# Designing a nanobody against a MarR family regulator

The target is a MarR family regulator from Chromatiaceae.

Target sequence: MKAIIEIAHAGRVFDAALADLAAGGNADYVLSFESAHTLFSDITPVRLDLLNALARLGPCRVEALAQAIRRSESSVQSDSRRLVELGLIERGDDGRLQVPFETLEIHMTLASAA

Starting nanobody, numbered sequentially rather than by an antibody scheme: QVQLQESGGGLVQAGGSLRLSCAASGHTSRIAIMGWFRQAPGKEREFVGAIIWSDGSTSYADSVKDRFTISRDNAKNTVYLEMNNLKPEDTAVYYCAARLARTVGGVVIFGRIYWGQGTQVTVSS

Predicted structure:
């Protein structure tokens, strides 16, 4: 199970999703960002560290996650809420957060390919 | 939260034609891509072709290019596969697939693929 994050050139938002489909449809999520700026403004190093820590811990509540990574609950709740909106974290009926995939790939095609 | 139902499969002689349909129901307003796959006995499922729902553009696997045509009917939420000049190696179960999308700010998110149950196509020599 994997998530693919791609920076999509203008008008090419479908490219990664079509490529995954043509390869057999193995990705559970494909996220297409309009630029590197928007990608890294949203998928920050702190949020990536949170995602990886949650993957190691397994399903847990925000309070336990915050304690484990030594961050405030409010900041962890803010970051995890955004990651849930993006589909990179799932919140169960019991309020526990979990990572629904094993691999996160970030793809960027350099603009010299016309 | 879409359901896909294929129809139109059957037995046809080599060189013949067949048209498959796949009707989508449920939360169809988010459909972004629909496509066709096939699986022959003892083989892995392989891509046949896909259509982008918004503009109707298509792409095809090399093995079926120029023989197969994908089209859509937006009002019926239905995708079609028109197969011409069929060969015995086209014998397979044909699956409809759909990929939904949502937008969050400047991010487009494509979710998991929904699969139909399949329809058998058998091409006799």
């Amino acid at each position: 199970m994997k998530a693919i994050i791609e920076i999509a050139h203008a008008g090419r938002v479908f490219d990664a999703a079509l490529a995954d489909l043509a390869a057999g449809g193995n990705a559970d999520y494909v996220l297409s960002f309009e630029s590197a700026h928007t990608l890294f403004s949203d998928i920050t190093p702190v949020r990536l560290d949170l995602l990886n820590a949650l993957a190691r811990l397994g399903p847990c509540r925000v309070e336990a996650l915050a304690q484990a990574i030594r961050r405030s609950e409010s900041s962890v709740q803010s970051d995890s809420r955004r990651l849930v909106e993006l589909g990179l974290i799932e919140r169960g009926d019991d309020g526990r957060l979990q990572v629904p995939f094993e691999t996160l790939e970030i793809h960027m095609t350099l603009a010299s390919a016309a | 939260q879409v359901q896909l139902q294929e129809s139109g499969g059957g037995l046809v002689q080599a060189g013949g034609s067949l048209r498959l349909s796949c009707a989508a129901s449920g939360h169809t307003s988010r459909i972004a891509i629909m496509g066709w796959f096939r699986q022959a006995p003892g083989k892995e499922r392989e891509f046949v072709g896909a259509i982008i729902w918004s503009d109707g553009s298509t792409s095809y696997a090399d093995s079926v290019k120029d023989r197969f045509t994908i089209s859509r009917d937006n009002a019926k939420n239905t995708v079609y596969l028109e197969m011409n000049n069929l060969k015995p190696e086209d014998t397979a179960v044909y699956y409809c697939a759909a990929r939904l999308a949502r937008t969050v700010g400047g991010v487009v998110i494509f979710g998991r693929i929904y699969w139909g149950q399949g329809t058998q196509v058998t091409v006799s020599s």

All structures and binding outcomes here are computed predictions, not measurements.

## Candidate 1

What happens when the nanobody's alanine 32 changes to valine and isoleucine 113 to tyrosine? Ala32, in CDR1, grazes the target's Phe14, while Ile113, in CDR3, rests on its Leu21 and Gly25.

The pair is predicted to be strongly deleterious, so the starting nanobody remains the best design so far. Val32 meets Phe14, but Tyr113 keeps only Leu21, and the binder's Arg99 loses its backbone hydrogen bonds. The aromatic ring may be too bulky here.

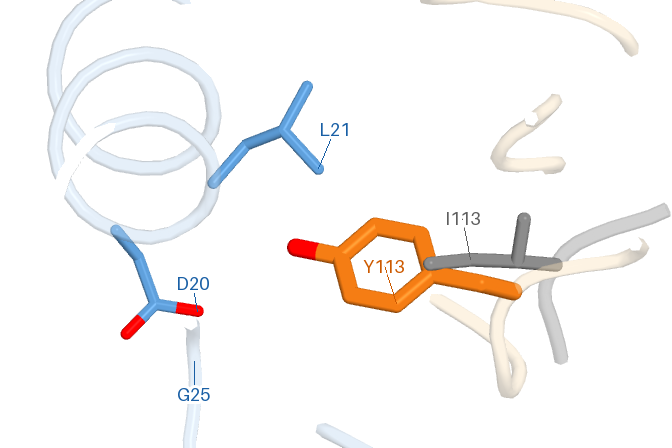
Isoleucine 113 to tyrosine, with the old side chain gray, the new one orange and the target's Asp20, Leu21 and Gly25 blue. Throughout, dashed lines are the polar contacts of just the one model drawn; the description keeps to bonds found in a majority of the models.

## Candidate 2

How do phenylalanine 110 to tryptophan and arginine 112 to glycine fare? In CDR3, Phe110 nestles among the target's Val13, Phe14, Ala17 and Val30, and Arg112 pairs backbones with its Asp28.

These mutations are predicted to be deleterious. Trp110 keeps those neighbors and adds a hydrogen bond to the target's Ser32, but Gly112 loses the Asp28 pairing. Glycine's flexibility may loosen the loop.

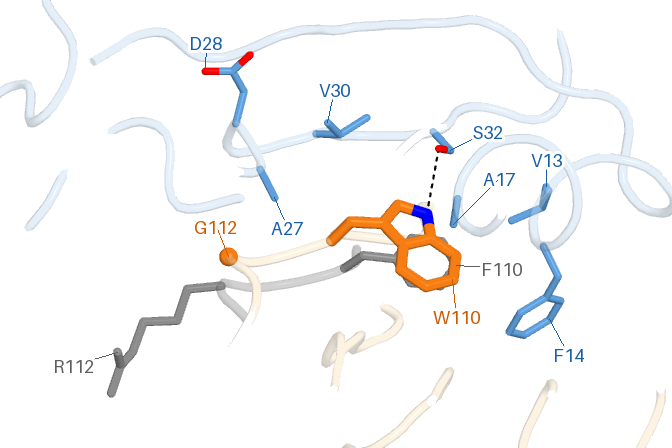
Phenylalanine 110 to tryptophan and arginine 112 to glycine, near the target's Phe14, Asp28 and Ser32.

## Candidate 3

What if phenylalanine 110 to tryptophan comes with arginine 99 to serine? Arg99, in CDR3, forms a salt bridge with the target's Asp20 and hydrogen bonds to its Ala17 and Ala27 backbones.

The combination is predicted to be deleterious. Ser99, probably too short, makes no lasting contact, and Trp110 trades the target's Phe14 for Ala16.

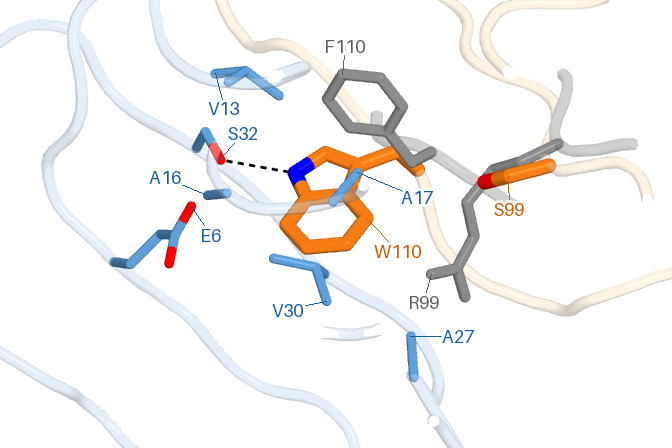
Phenylalanine 110 to tryptophan and arginine 99 to serine, near the target's Ala16, Ala17 and Ala27.

## Candidate 4

What do valine 107 to leucine and isoleucine 109 to phenylalanine do? Both CDR3 residues touch the target's Leu86, with Val107 also against its Phe33 and Ile109 against its Leu31.

A strongly deleterious effect is predicted. Leu107 meets Leu31 and Phe33, and Phe109 turns to the target's Tyr29. Neither holds Leu86, suggesting that this hydrophobic patch suits the smaller, beta-branched originals.

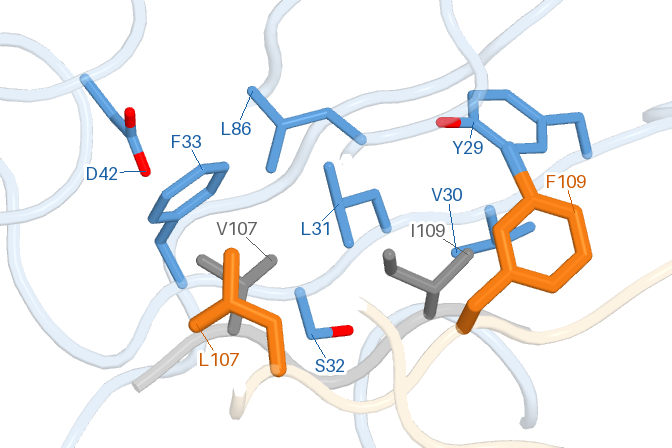
Valine 107 to leucine and isoleucine 109 to phenylalanine, near the target's Tyr29, Leu31, Phe33 and Leu86.

## Candidate 5

How does the binder respond to alanine 50 to methionine and phenylalanine 110 to serine? Ala50, in CDR2, brushes the target's Leu18 and Leu21, while Phe110 lies between its helix and strand.

The change is predicted to be strongly deleterious, and the nanobody cannot be placed reliably. Serine probably leaves a hydrophobic hollow unfilled, and methionine may crowd the helix.

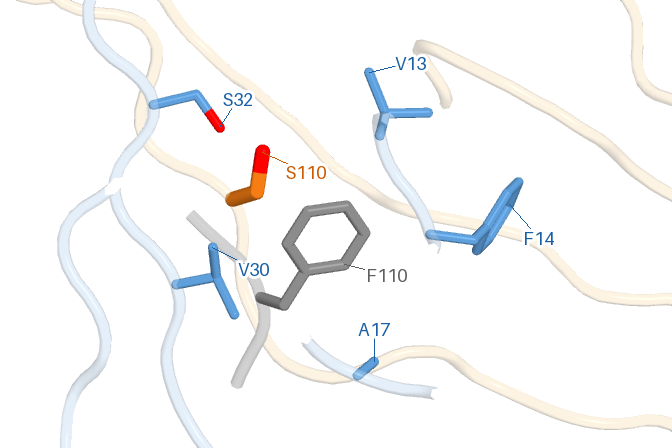
Phenylalanine 110 to serine, near the target's Val13, Phe14, Ala17 and Val30.

## Candidate 6

What about alanine 50 to serine and arginine 99 to lysine? Ala50 skims the target's Leu18 and Leu21, and Arg99 engages its Ala17, Asp20 and Ala27.

Together they are predicted to be strongly deleterious. The pose shifts, leaving Ser50 near the target's Phe14 and Lys99 hydrogen-bonded to its Val13, Val30 and Ser32. Positive charge alone may not replace arginine's broad hydrogen-bonding group.

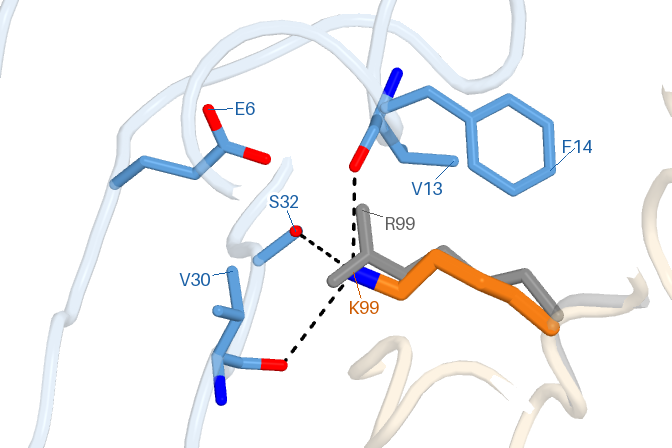
Arginine 99 to lysine near the target's Val13, Val30 and Ser32, with the old binder laid onto the new pose.

## Candidate 7

What follows from arginine 112 to threonine and isoleucine 113 to valine? Arg112 pairs backbones with the target's Asp28, and Ile113 lies against its Leu21 and Gly25.

The pair is predicted to be beneficial, and this becomes the best design so far. Thr112 only grazes the target's Ala27, and Val113 keeps Leu21. Elsewhere, the binder's Phe37 gains Gly25 and Ala50 settles against Leu18, so smaller side chains may let the nanobody sit more snugly.

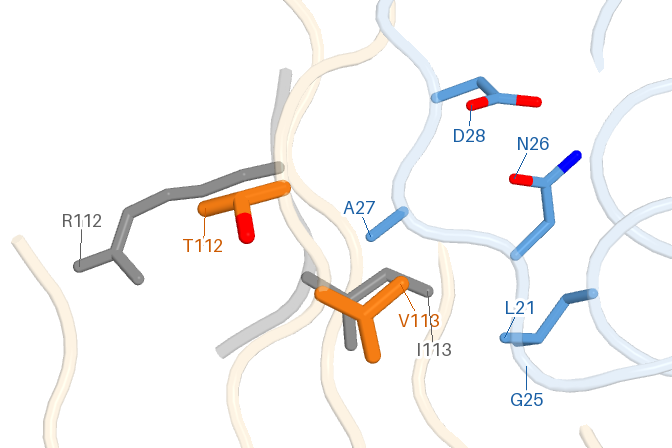
Isoleucine 113 to valine and arginine 112 to threonine, near the target's Leu21, Gly25, Ala27 and Asp28.

## Candidate 8

How do arginine 102 to valine and valine 107 to glutamate play out? Arg102, in CDR3, hydrogen-bonds to the target's Tyr29 and Glu85 backbone, while Val107 touches its Leu31, Phe33 and Leu86.

They are predicted to be strongly deleterious, with no dependable binding arrangement emerging. Valine's side chain cannot make hydrogen bonds, and glutamate would bring charge into a hydrophobic patch.

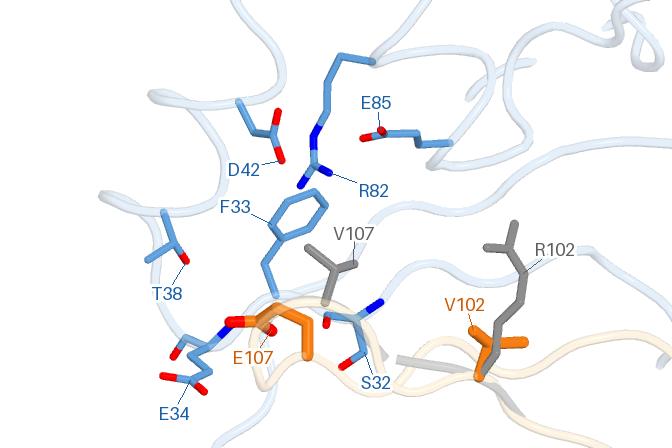
Valine 107 to glutamate and arginine 102 to valine near the target's Phe33 and Glu85, with the variant laid onto the earlier design's pose.

## Candidate 9

What is the effect of arginine 102 to threonine and valine 108 to leucine? Arg102 links the target's Tyr29 and Glu85, while Val108, also in CDR3, touches its Val13 and pairs backbones with its Ser32.

The effect is predicted to be deleterious. Leu108 keeps those contacts and adds the target's Phe14, but Thr102 holds nothing steadily. The lost arginine is the likelier cause.

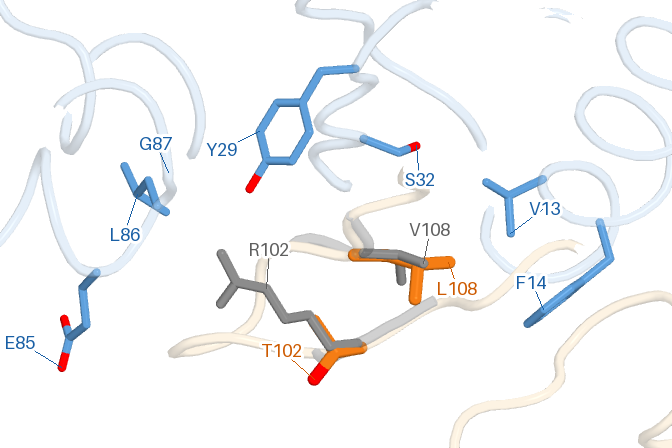
Valine 108 to leucine and arginine 102 to threonine, near the target's Val13, Phe14, Tyr29 and Glu85.

## Candidate 10

What comes of arginine 99 to tyrosine and glycine 111 to proline? Arg99 now hydrogen-bonds to the target's Asp28 backbone, and Gly111, in CDR3, skims its Asp28 and Tyr29.

A deleterious result is predicted. Tyr99 leans on the target's Ala17 and Pro111 on Tyr29, but the Asp28 bond disappears, as does the binder's Arg102 bond to Glu85. Nonpolar contact seems a poor exchange for these bonds.

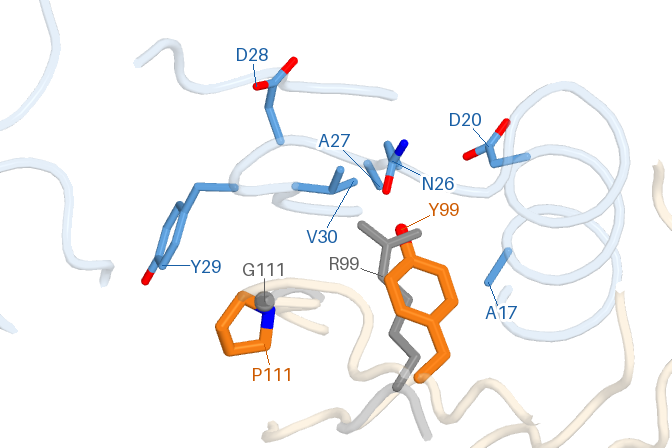
Arginine 99 to tyrosine and glycine 111 to proline, near the target's Ala17, Asp28 and Tyr29.

## Candidate 11

How do isoleucine 33 to leucine and arginine 102 to serine perform? The binder's Ile33, in CDR1, rests on the target's Ala17 and Leu18, while Arg102 bonds to its Tyr29 and Glu85.

This candidate is predicted to be deleterious. Leu33 additionally reaches the target's Leu21, but Ser102 finds no stable partner, suggesting again that position 102 needs arginine's reach.

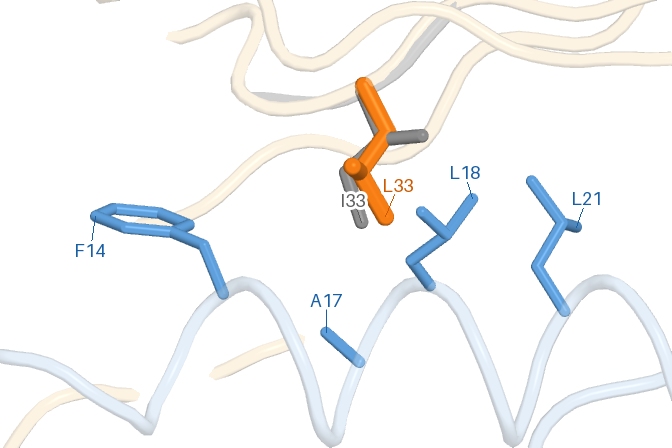
Isoleucine 33 to leucine, near the target's Ala17, Leu18 and Leu21.

## Candidate 12

What happens with valine 104 to asparagine and valine 108 to glutamine? In CDR3, Val104 touches the target's Glu85, and Val108 its Val13 and Ser32.

Both together are predicted to be deleterious. Asn104 hydrogen-bonds to the target's Arg82 and Gln108 keeps the old contacts, but the binder's Ala50 and Ile52 lose Leu18. A polar amide may suit the surface around Val13 poorly.

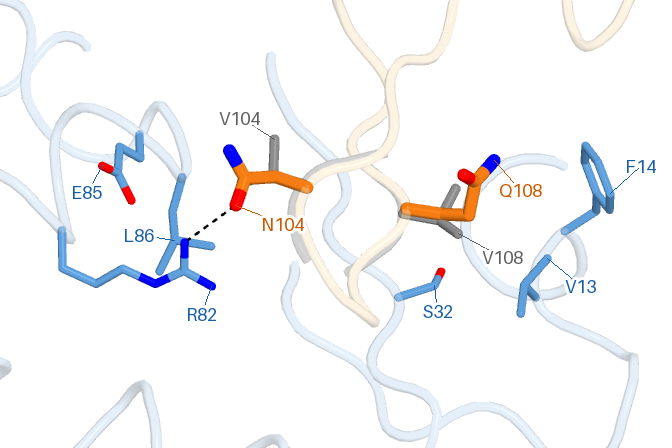
Valine 108 to glutamine and valine 104 to asparagine, near the target's Val13, Arg82 and Glu85.

## Candidate 13

Where do alanine 101 to serine and threonine 112 to lysine lead? In CDR3, Ala101 lightly touches the target's Phe14, and Thr112 its Ala27.

The mutations are predicted to be neutral and are not kept. Ser101 has no consistent contact, while Lys112 restores backbone pairing with the target's Asp28. The binder's Phe37 loses Gly25 and Ala50 loses Leu18, so gains and losses may cancel.

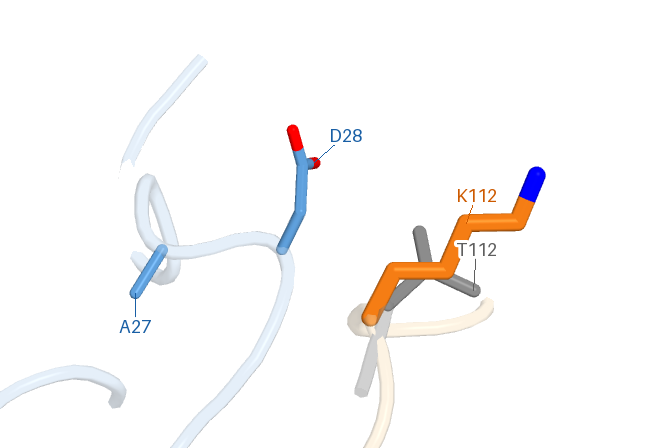
Threonine 112 to lysine, near the target's Ala27 and Asp28.

## Candidate 14

What do serine 59 to asparagine and alanine 101 to aspartate bring? Ser59, in CDR2, lies against the target's Leu18, and Ala101 brushes its Phe14.

The outcome is predicted to be deleterious. Asn59 keeps Leu18, and Asp101 presses against Phe14. Placing a carboxylate beside that nonpolar ring may cost it favorable contact with water.

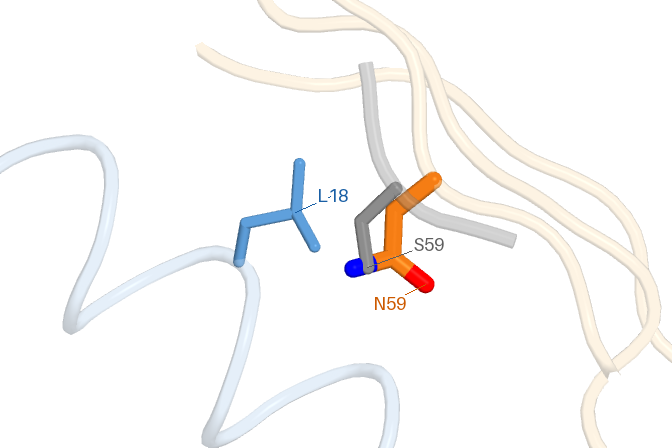
Serine 59 to asparagine, beside the target's Leu18.

## Candidate 15

What if the mutations are serine 59 to glycine and threonine 112 to tyrosine? Ser59 touches the target's Leu18, while Thr112 skims its Ala27.

This pairing is predicted to be deleterious. Gly59 scarcely reaches Leu18, and Tyr112 meets the target's Met1. Contact with a chain end, which is often mobile, may not offset the loss at the helix.

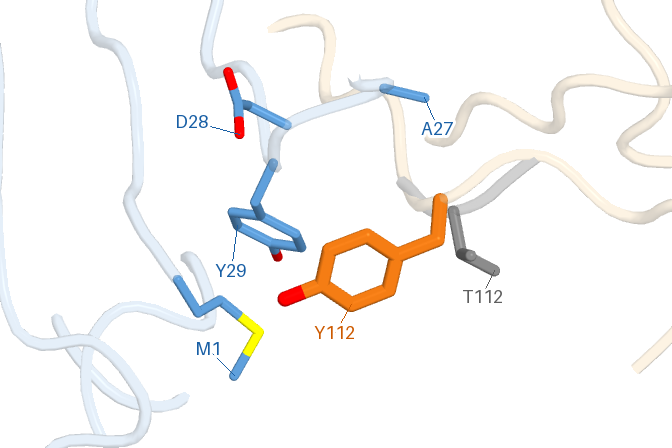
Threonine 112 to tyrosine, near the target's Met1, Ala27 and Asp28.

## Candidate 16

How do valine 108 to tryptophan and valine 113 to threonine fare? Val108 touches the target's Val13 and pairs backbones with its Ser32, while Val113 rests on its Leu21.

The pair is predicted to be strongly beneficial, making this the best design so far. Trp108 keeps the pairing and spreads across the target's Ala10, Val13 and Phe14. Thr113 retains Leu21 and hydrogen-bonds to the Gly25 and Ala27 backbones. The ring probably buries more hydrophobic surface while the hydroxyl secures the target's loop, though their contributions cannot be separated.

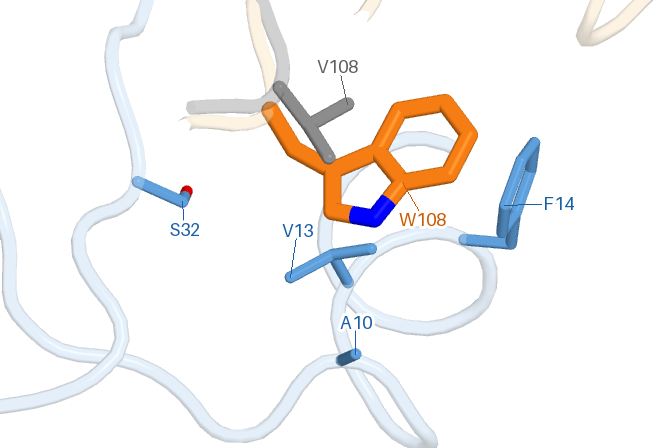
Valine 108 to tryptophan, near the target's Ala10, Val13, Phe14 and Ser32.

## Candidate 17

What results from glycine 106 to arginine and phenylalanine 110 to leucine? Gly106, in CDR3, grazes the target's Ser32, while Phe110 contacts its Val13, Phe14 and Ala17 and pairs backbones with Val30.

A strongly deleterious change is predicted. Arg106 gains a salt bridge with the target's Glu34, but Leu110 loses Val13 and Phe14. The new charge pair apparently cannot replace the ring's hydrophobic contacts.

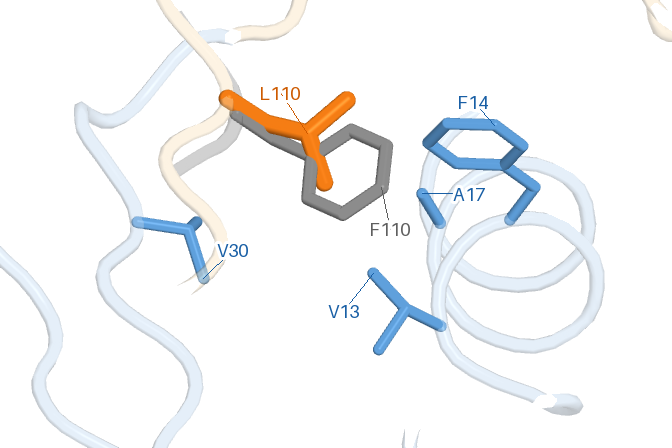
Phenylalanine 110 to leucine, near the target's Val13, Phe14, Ala17 and Val30.

## Candidate 18

What about alanine 97 to serine and phenylalanine 110 to valine? Ala97, in CDR3, brushes the target's Leu21, and Phe110 sits against its Val13, Phe14 and Ala17.

These are predicted to be strongly deleterious. Ser97 still only brushes Leu21, while Val110 keeps Ala17 and the Val30 pairing but loses Val13 and Phe14. Valine is probably too small for this site.

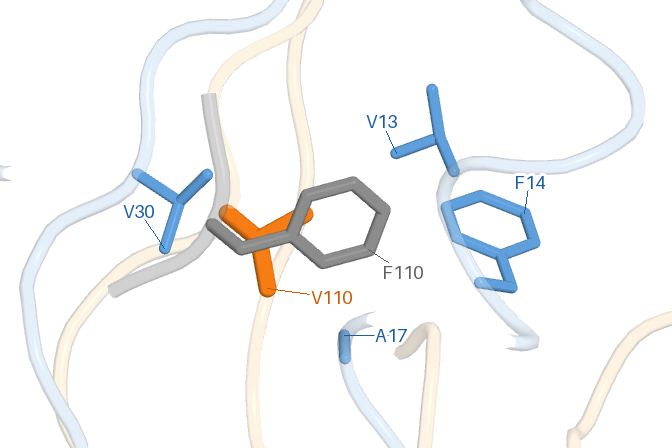
Phenylalanine 110 to valine, near the target's Val13, Phe14, Ala17 and Val30.

## What this target wants

Candidate 16 is the best overall, with a confidently modelled interface and far better predicted binding than the start. It carries valine 108 to tryptophan, arginine 112 to threonine and isoleucine 113 to threonine.

Final sequence: QVQLQESGGGLVQAGGSLRLSCAASGHTSRIAIMGWFRQAPGKEREFVGAIIWSDGSTSYADSVKDRFTISRDNAKNTVYLEMNNLKPEDTAVYYCAARLARTVGGVWIFGTTYWGQGTQVTVSS

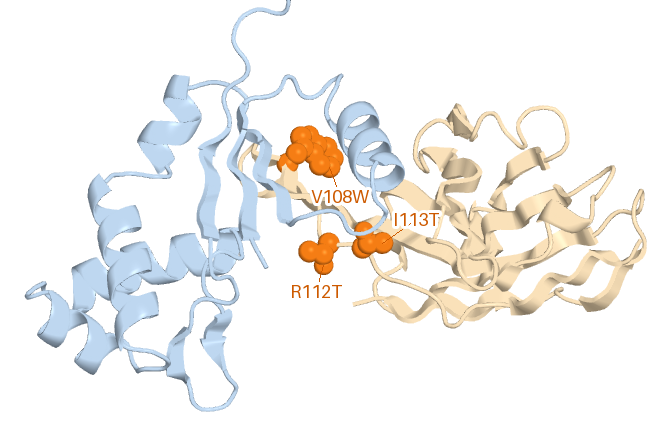
The final complex, with the target pale blue, the binder pale orange and the side chains that differ from the start as orange spheres.

Because mutations came in pairs, individual preferences are inferences. The predictions favor a CDR3 that pairs backbones with the target's strand at Val30 and Ser32, while Trp108 and Phe110 cover the helix around Val13 and Phe14. The binder's Val107 and Ile109 suit the hydrophobic patch formed by the target's Leu31, Phe33 and Leu86. Its Ile33, Phe37, Phe47, Ala50 and Ile52 line the target's helix from Phe14 onward, along with Ser59 at Leu18.

For polar contacts, the predictions favor arginine at binder positions 99 and 102, where long side chains reach the target's backbone. Position 113 favors threonine, compact enough for the target's Leu21 yet able to hydrogen-bond to the following loop. Position 112 appears to accept threonine or lysine.

The predictions argue against replacing Phe110 or either arginine, enlarging positions 107 and 109 together, putting an aromatic ring at 112 or 113, and bringing negative charge to 101 or 107.